Side-chain substitutions in a minibinder against a Flavobacteriales four-helix bundle protein

A binder for this site on a four-helix bundle protein from Flavobacteriales had to solve two chemical problems at once: covering a patch of aliphatic and aromatic side chains, and accommodating the charged, mostly acidic residues around it. Nothing was measured at the bench, and all structures and outcomes described here were computed.

The target sequence was: MMDNLDYNKVFAIKTKQIAISIIKEFSKLPYNEAFSVIRKQVYRSSTSMAANYRARCRARSKAERFSKLSIVIEETDETLFWLEMLEKLNYVQNDILLDLKIKTEEVLKTTSSYRKMLKD

The starting 70-residue minibinder was: MSPKERRHLKKKLKKGAEFFDAADKFMKAKAKKRANGGTVPDDIFEVASKRADLKQAFEEYLVAFRKFLS

Folding the sequences together gives this model.
Amino acid sequence: MMDNLDYNKVFAIKTKQIAISIIKEFSKLPYNEAFSVIRKQVYRSSTSMAANYRARCRARSKAERFSKLSIVIEETDETLFWLEMLEKLNYVQNDILLDLKIKTEEVLKTTSSYRKMLKD
Amino acid sequence: MSPKERRHLKKKLKKGAEFFDAADKFMKAKAKKRANGGTVPDDIFEVASKRADLKQAFEEYLVAFRKFLS
Repeated sequence: MMDNLDYNKVFAIKTKQIAISIIKEFSKLPYNEAFSVIRKQVYRSSTSMAANYRARCRARSKAERFSKLSIVIEETDETLFWLEMLEKLNYVQNDILLDLKIKTEEVLKTTSSYRKMLKD
Repeated sequence: MSPKERRHLKKKLKKGAEFFDAADKFMKAKAKKRANGGTVPDDIFEVASKRADLKQAFEEYLVAFRKFLS
């Protein structure tokens, strides 16, 4: 039932919410030298994911849209990579981390599909 | 802190620094790949290689971290 504009709005909100949740939840946690590395990187990649999705929604050409989606896919994959490393550290509450991983995986799958459709 | 605990702490911090260095190299490889357009085969290989190095450095950190906690 949703059209293309509705999907863009949903994922612009979803990517922003993921980045905000990461910042809010991870900023509460005490210092650890490995966590500080992971936290810095996942803040960068998740905020870049959200910012580039917003740029994709504002893109004025198919080529620009493809370029911005490519960045989203790369930053989303990196965000998932850091979340998976953090899972092994056992530093973040499991239900929080699982929720973030599921949402990030959905963004990766959906944006990969969108980019594939643009090649056609 | 006991001498044993001090040795384990030193190892944990050393492996943490090595993890930091591996993460830095990984991010530099990604930045170079992006600067070159993202499709250069040597850049793609370098990113994969640095990702593997980063995973290894992290696993070594986890070993030292667990020993310190035990």

Two binder helices faced the site. The first placed F19 and F26 on the hydrophobic patch and paired basic side chains with target glutamates, while the second contributed F58, Y61 and their neighbours. Each candidate was made from the best design so far, the incumbent, and compared with it.

The F20A candidate was set against the starting design, and its predicted binding was far inferior. F20, on the binder's first helix, had rested against target V37, and with alanine no reliable complex emerged. In this background, the ring may have helped to seat the helix.

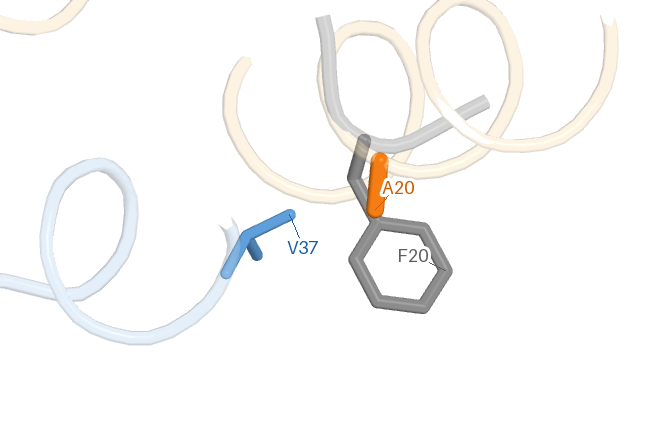
F20A beside target V37, with the old side chain in gray, the new one in orange and target residues in blue. These views use one predicted model apiece and draw its polar contacts as dashes; some don't hold up in repeat predictions, and the text doesn't count them.

A23V yielded what was predicted to be a much looser binder. The first-helix alanine had only grazed target V37 and W82, and the valine candidate had no dependable placement. A branched side chain probably needed more room than was available.

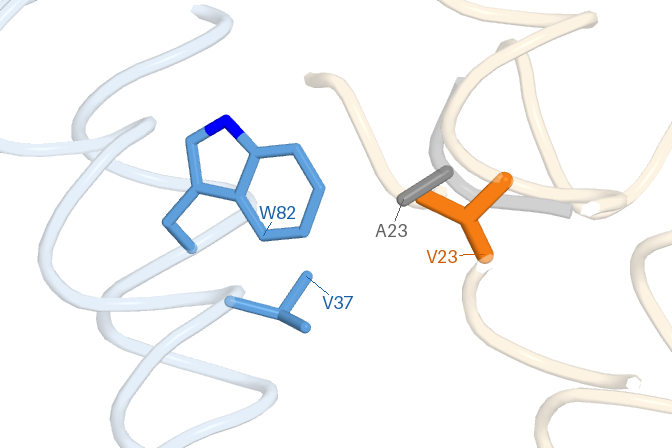
A23V laid onto the earlier design's pose, with target V37 and W82.

K33R was expected to make the binder far inferior to the incumbent. The lysine, also on the first helix, had made marginal contact with target E74. Arginine preserved the charge, yet the binding mode became uncertain, a result that this slight contact did not explain.

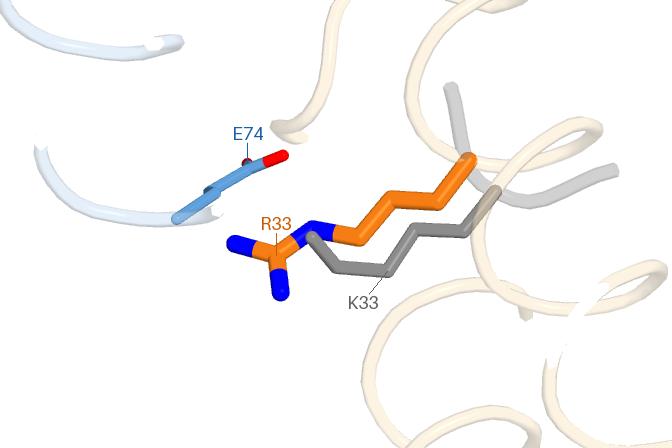
K33R shown with target E74.

Predicted affinity after F19E+K55F was sharply reduced. Binder F19 had nestled among target A34, V37, I38 and M85, and binder K55 had lain against target F81. No convincing complex remained. Burying a carboxylate in a nonpolar cluster was a plausible cause, although the two substitutions were not separated.

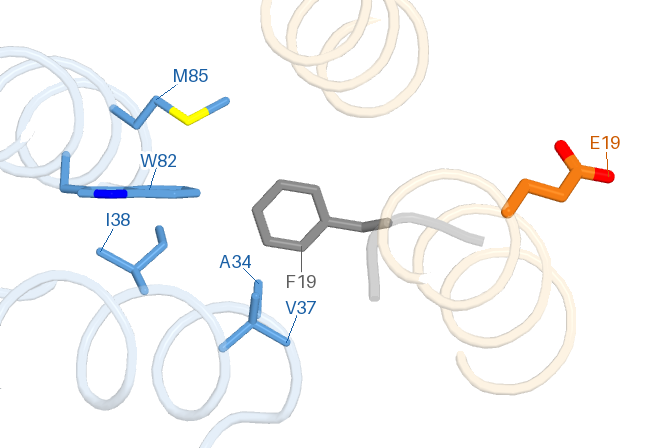
F19E overlaid on the earlier pose, among target A34, V37, I38, W82 and M85.

The binder bearing F65R outperformed the incumbent in the prediction and replaced it. Near the end of the second helix, phenylalanine had leaned on target L89. Arginine kept that contact and added a hydrogen bond to the backbone of the same residue. This edge of the site seemed to suit a side chain with a nonpolar stem and a polar tip.

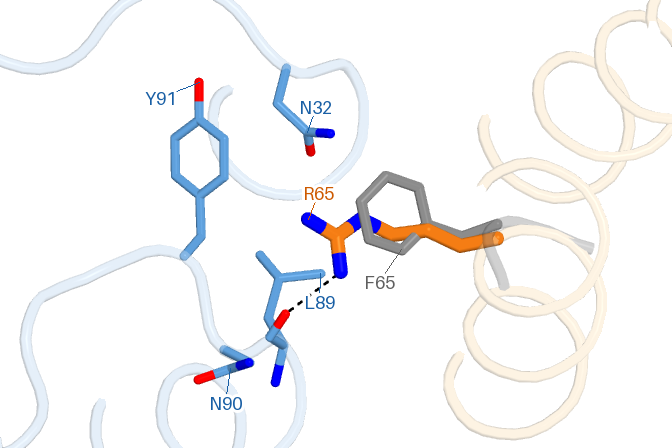
F65R with target N32, L89, N90 and Y91.

The A23V candidate, now built on F65R, was computed to be a much weaker binder than the incumbent. Alanine's light contact with target V37 and W82 again gave way to an unresolved complex, suggesting that the space remained too tight for valine.

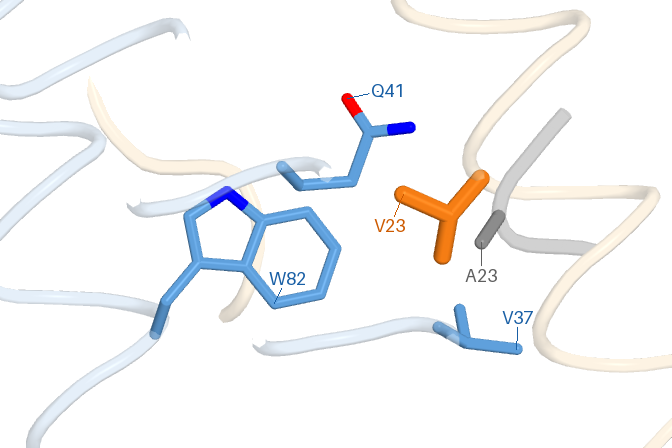
A23V superimposed on the earlier pose, with target V37, Q41 and W82.

When F19A+F20Y was compared with the incumbent, its modelled binding was far poorer. The pair removed the ring that had covered target A34, V37, I38 and M85 and added a hydroxyl to the adjacent ring on V37. The binder could no longer be placed with confidence. Lost hydrophobic burial was a likely contributor, but neither change could be blamed alone.

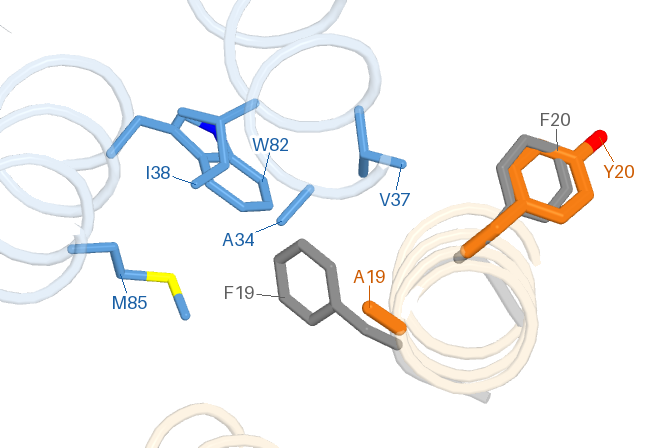
F19A+F20Y laid onto the earlier pose, with target A34, V37, I38, W82 and M85.

F58W gave a far looser binder in the prediction. From the second helix, phenylalanine had fitted against target I38, M85, K88 and L89, whereas tryptophan produced no trustworthy arrangement. Since both are aromatic, the size or shape of the indole was presumably the obstacle.

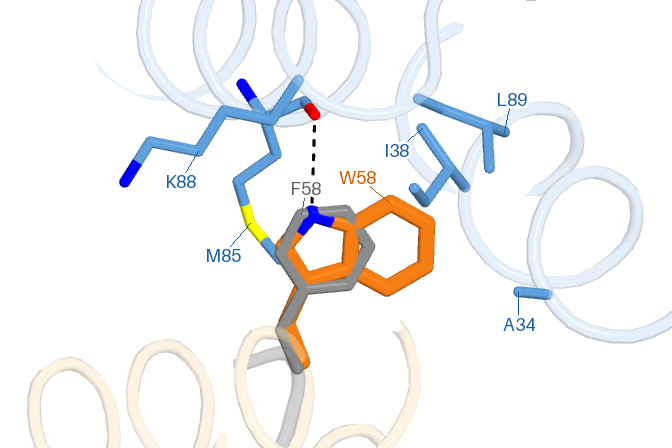
F58W among target A34, I38, M85, K88 and L89.

In terms of predicted binding, M27R left the binder far behind the incumbent. The first-helix methionine had lain along target Q41 and E78. Although arginine might have paired with that glutamate, no well-defined complex resulted. Repulsion from nearby target R44 or the loss of a nonpolar side chain could have been responsible.

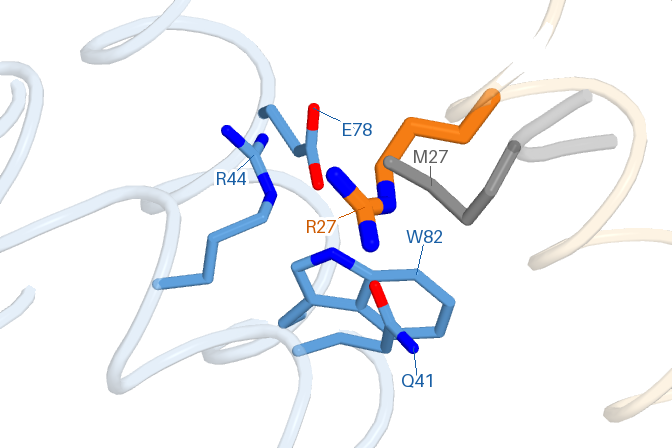
M27R overlaid on the earlier pose, with target Q41, R44, E78 and W82.

Computed affinity after R51F fell steeply. This second-helix arginine had rested on target F81, and in the starting design it had also formed a salt bridge with target D77. The phenylalanine candidate found no reliable position, perhaps because a rigid, uncharged ring could not suit both an aromatic and an acidic neighbour.

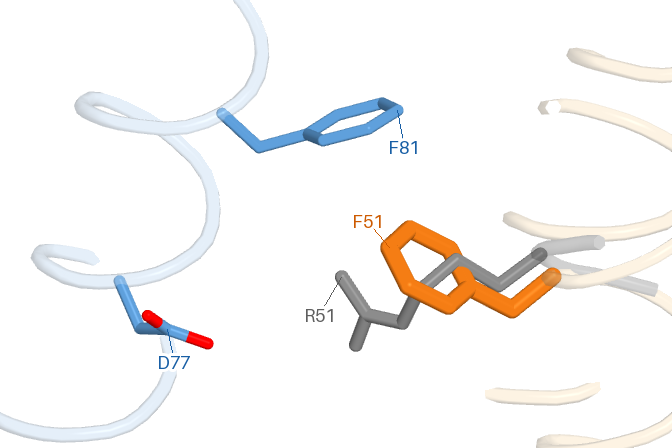
R51F beside target D77 and F81.

The binder bearing F45A was predicted to outperform the incumbent, and the substitution was carried forward with F65R. Neither phenylalanine nor alanine at this second-helix position touched the target consistently, so the contacts offered no explanation for the gain.

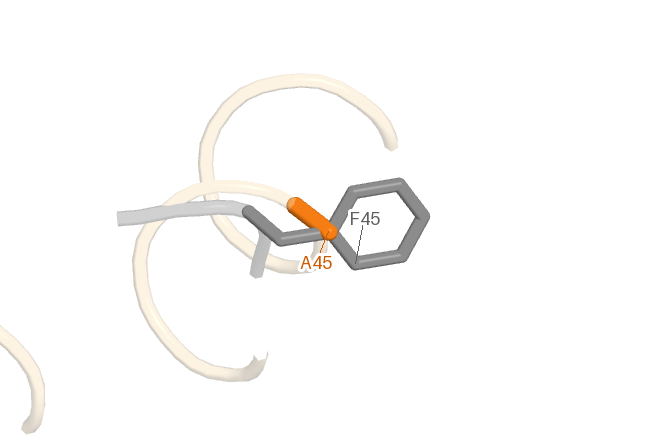
F45A, with no target residue close enough to be drawn.

The R65D candidate was modelled as a much weaker binder. Aspartate lost both the packing and the backbone hydrogen bond at target L89. Elsewhere, binder K12 and L13 ceased to rest on target E33, and gains such as a salt bridge from binder K33 to target E74 did not compensate. A short carboxylate was probably a poor partner for leucine and any nearby backbone carbonyls.

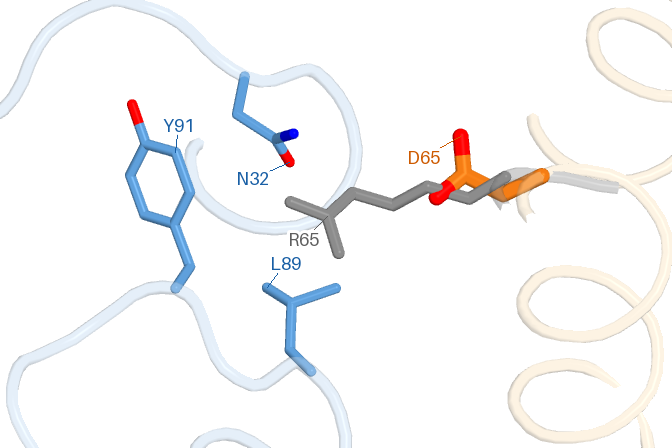
R65D with target N32, L89 and Y91.

Set against the incumbent, F19W showed far inferior predicted binding. The phenylalanine's fit among target A34, V37, I38 and M85 was replaced by an uncertain binding mode. As at binder position 58, a larger aromatic ring apparently did not match the surface.

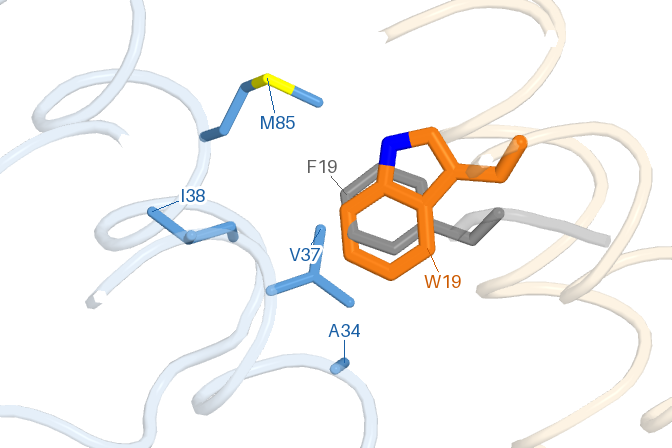
F19W among target A34, V37, I38 and M85.

F20A+L54A yielded a tighter predicted binder, which became the incumbent. Binder F20 had contacted target V37, and binder L54, on the second helix, had contacted target F81 and W82. The alanines merely brushed target V37 and M85, respectively. However, binder F19 now reached target W82 and binder F26 reached target F81, although some packing was lost, including that of binder F58 on target K88, and binder K30 approached the like-charged target R44.

Trimming both side chains may have let the remaining rings settle onto the patch. F20A alone had fared very badly in the starting design, so its effect appeared to depend on L54A, on the substitutions already retained, or on both.

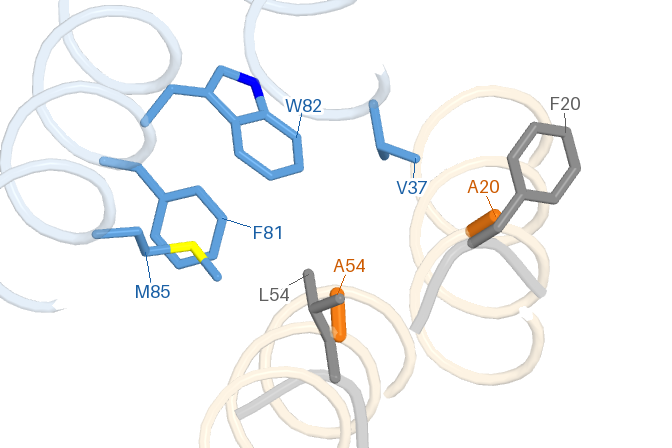
F20A+L54A with target V37, F81, W82 and M85.

M27N+Y61R was expected to make binding far worse than the incumbent's. Binder M27 had by then come to lie against target R44, while binder Y61 had hydrogen-bonded to target N32 and E33 and covered E33 and A34. No credible complex was obtained. Either the shorter, polar asparagine or the loss of the phenolic ring could have accounted for this.

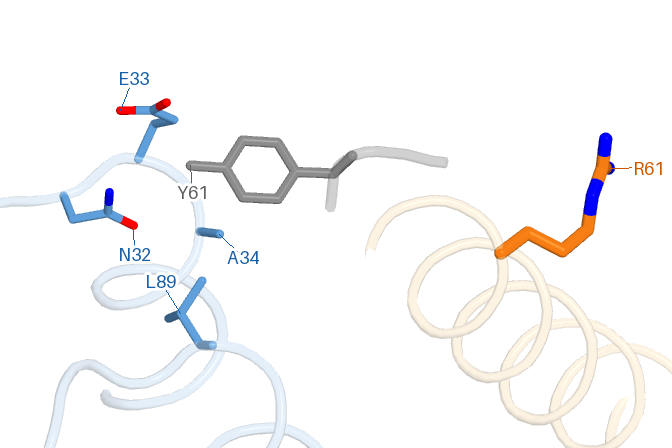
Y61R laid onto the earlier pose, with target N32, E33, A34 and L89.

Predicted affinity after R65Q was essentially unchanged, and arginine was retained. Glutamine only skimmed target N32 and L89, without arginine's hydrogen bond to the L89 backbone. That bond therefore seemed dispensable here. Taken with the phenylalanine and aspartate results, this suggested a preference for a polar but non-acidic side chain.

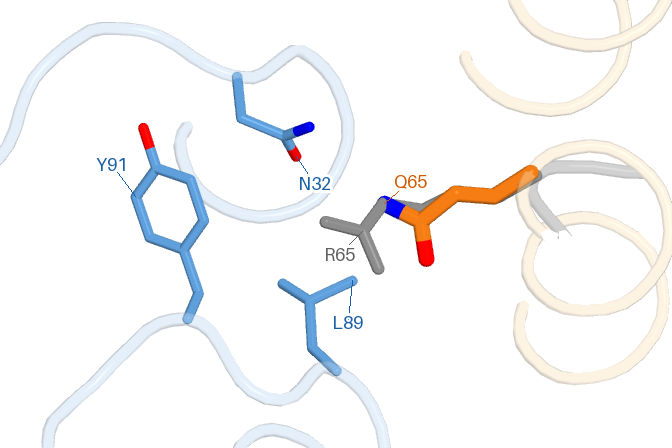
R65Q beside target N32, L89 and Y91.

The binder bearing K33R+Y61Q greatly underperformed the incumbent in the prediction. Binder K33 had formed a salt bridge with target E74, and binder Y61 had engaged target N32, E33 and A34. The candidate's placement was unreliable. Losing the tyrosine may have mattered, but K33R alone had been damaging earlier, so the cause remained ambiguous.

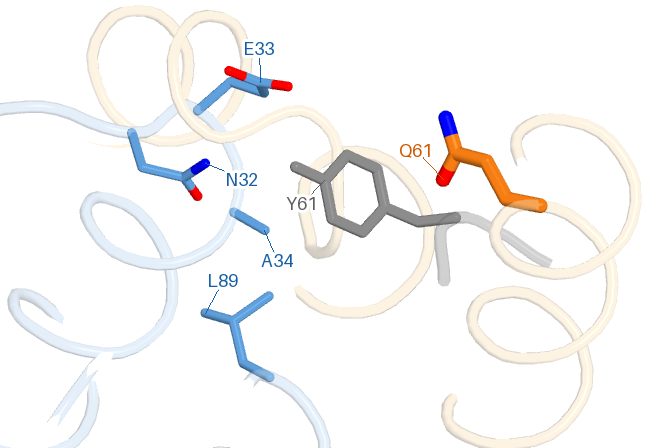
Y61Q superimposed on the earlier pose, with target N32, E33, A34 and L89.

The F19Y candidate was computed to be a weaker binder than the incumbent. Tyrosine kept the contacts with target A34, V37, I38 and M85 but lost W82, which binder M27 now touched. Binder K30 no longer lay close to target R44 or rested on target E78. The hydroxyl was probably awkward in these nonpolar surroundings, although the similar ring preserved most of the fit.

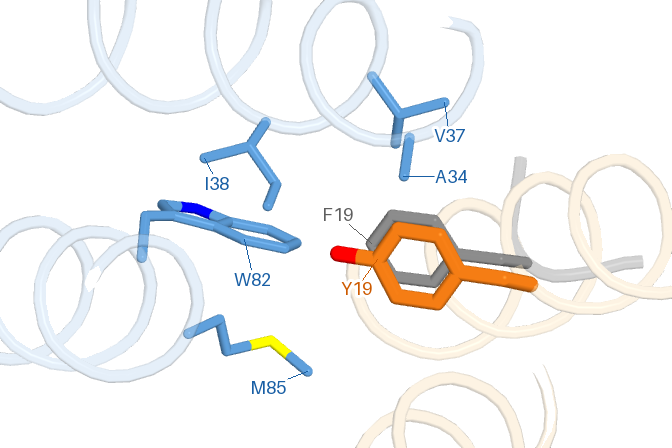
F19Y among target A34, V37, I38, W82 and M85.

The best design overall carried F20A+F45A+L54A+F65R. It had a confidently modelled interface and was predicted to bind far better than the starting design.

Its sequence was: MSPKERRHLKKKLKKGAEFADAADKFMKAKAKKRANGGTVPDDIAEVASKRADAKQAFEEYLVARRKFLS

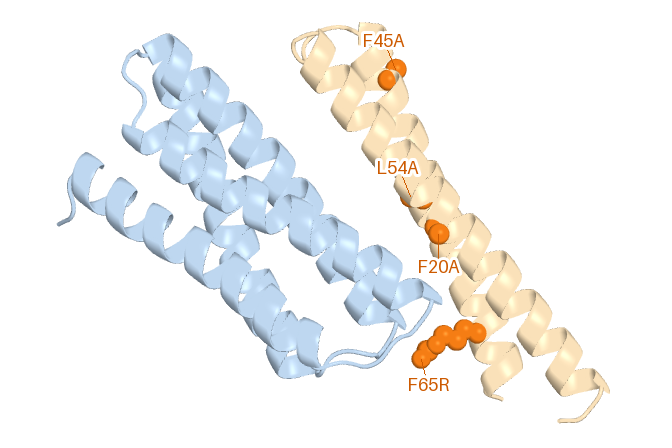
The whole final complex, with the target in pale blue, the binder in pale orange and the side chains that differ from the start as orange spheres.

The predictions favored a hydrophobic centre built from closely fitted phenylalanines: binder F19 on target A34, V37, I38, W82 and M85, binder F26 on target F81 and W82, and binder F58 on target I38, M85 and L89. Around it, binder Y61 supplied a ring and hydrogen bonds near target E33, and binder M27 lay on target R44. Basic binder residues K12, K30, K33, R34 and R51 met the acidic rim of target E33, E74, E75, D77 and E78, while binder E59 paired with target K88. Several of these roles, including those of F26 and Y61, were never tested in isolation.

Elsewhere on the binder, the predictions favored alanine at 23 and 45, alanines together at 20 and 54, and arginine or glutamine at 65. They disfavored tryptophan at 19 or 58, tyrosine at 19, valine at 23, arginine at 27 or 33, phenylalanine at 51 and aspartate at 65. At the centre of this site, fit appeared to matter more than added bulk.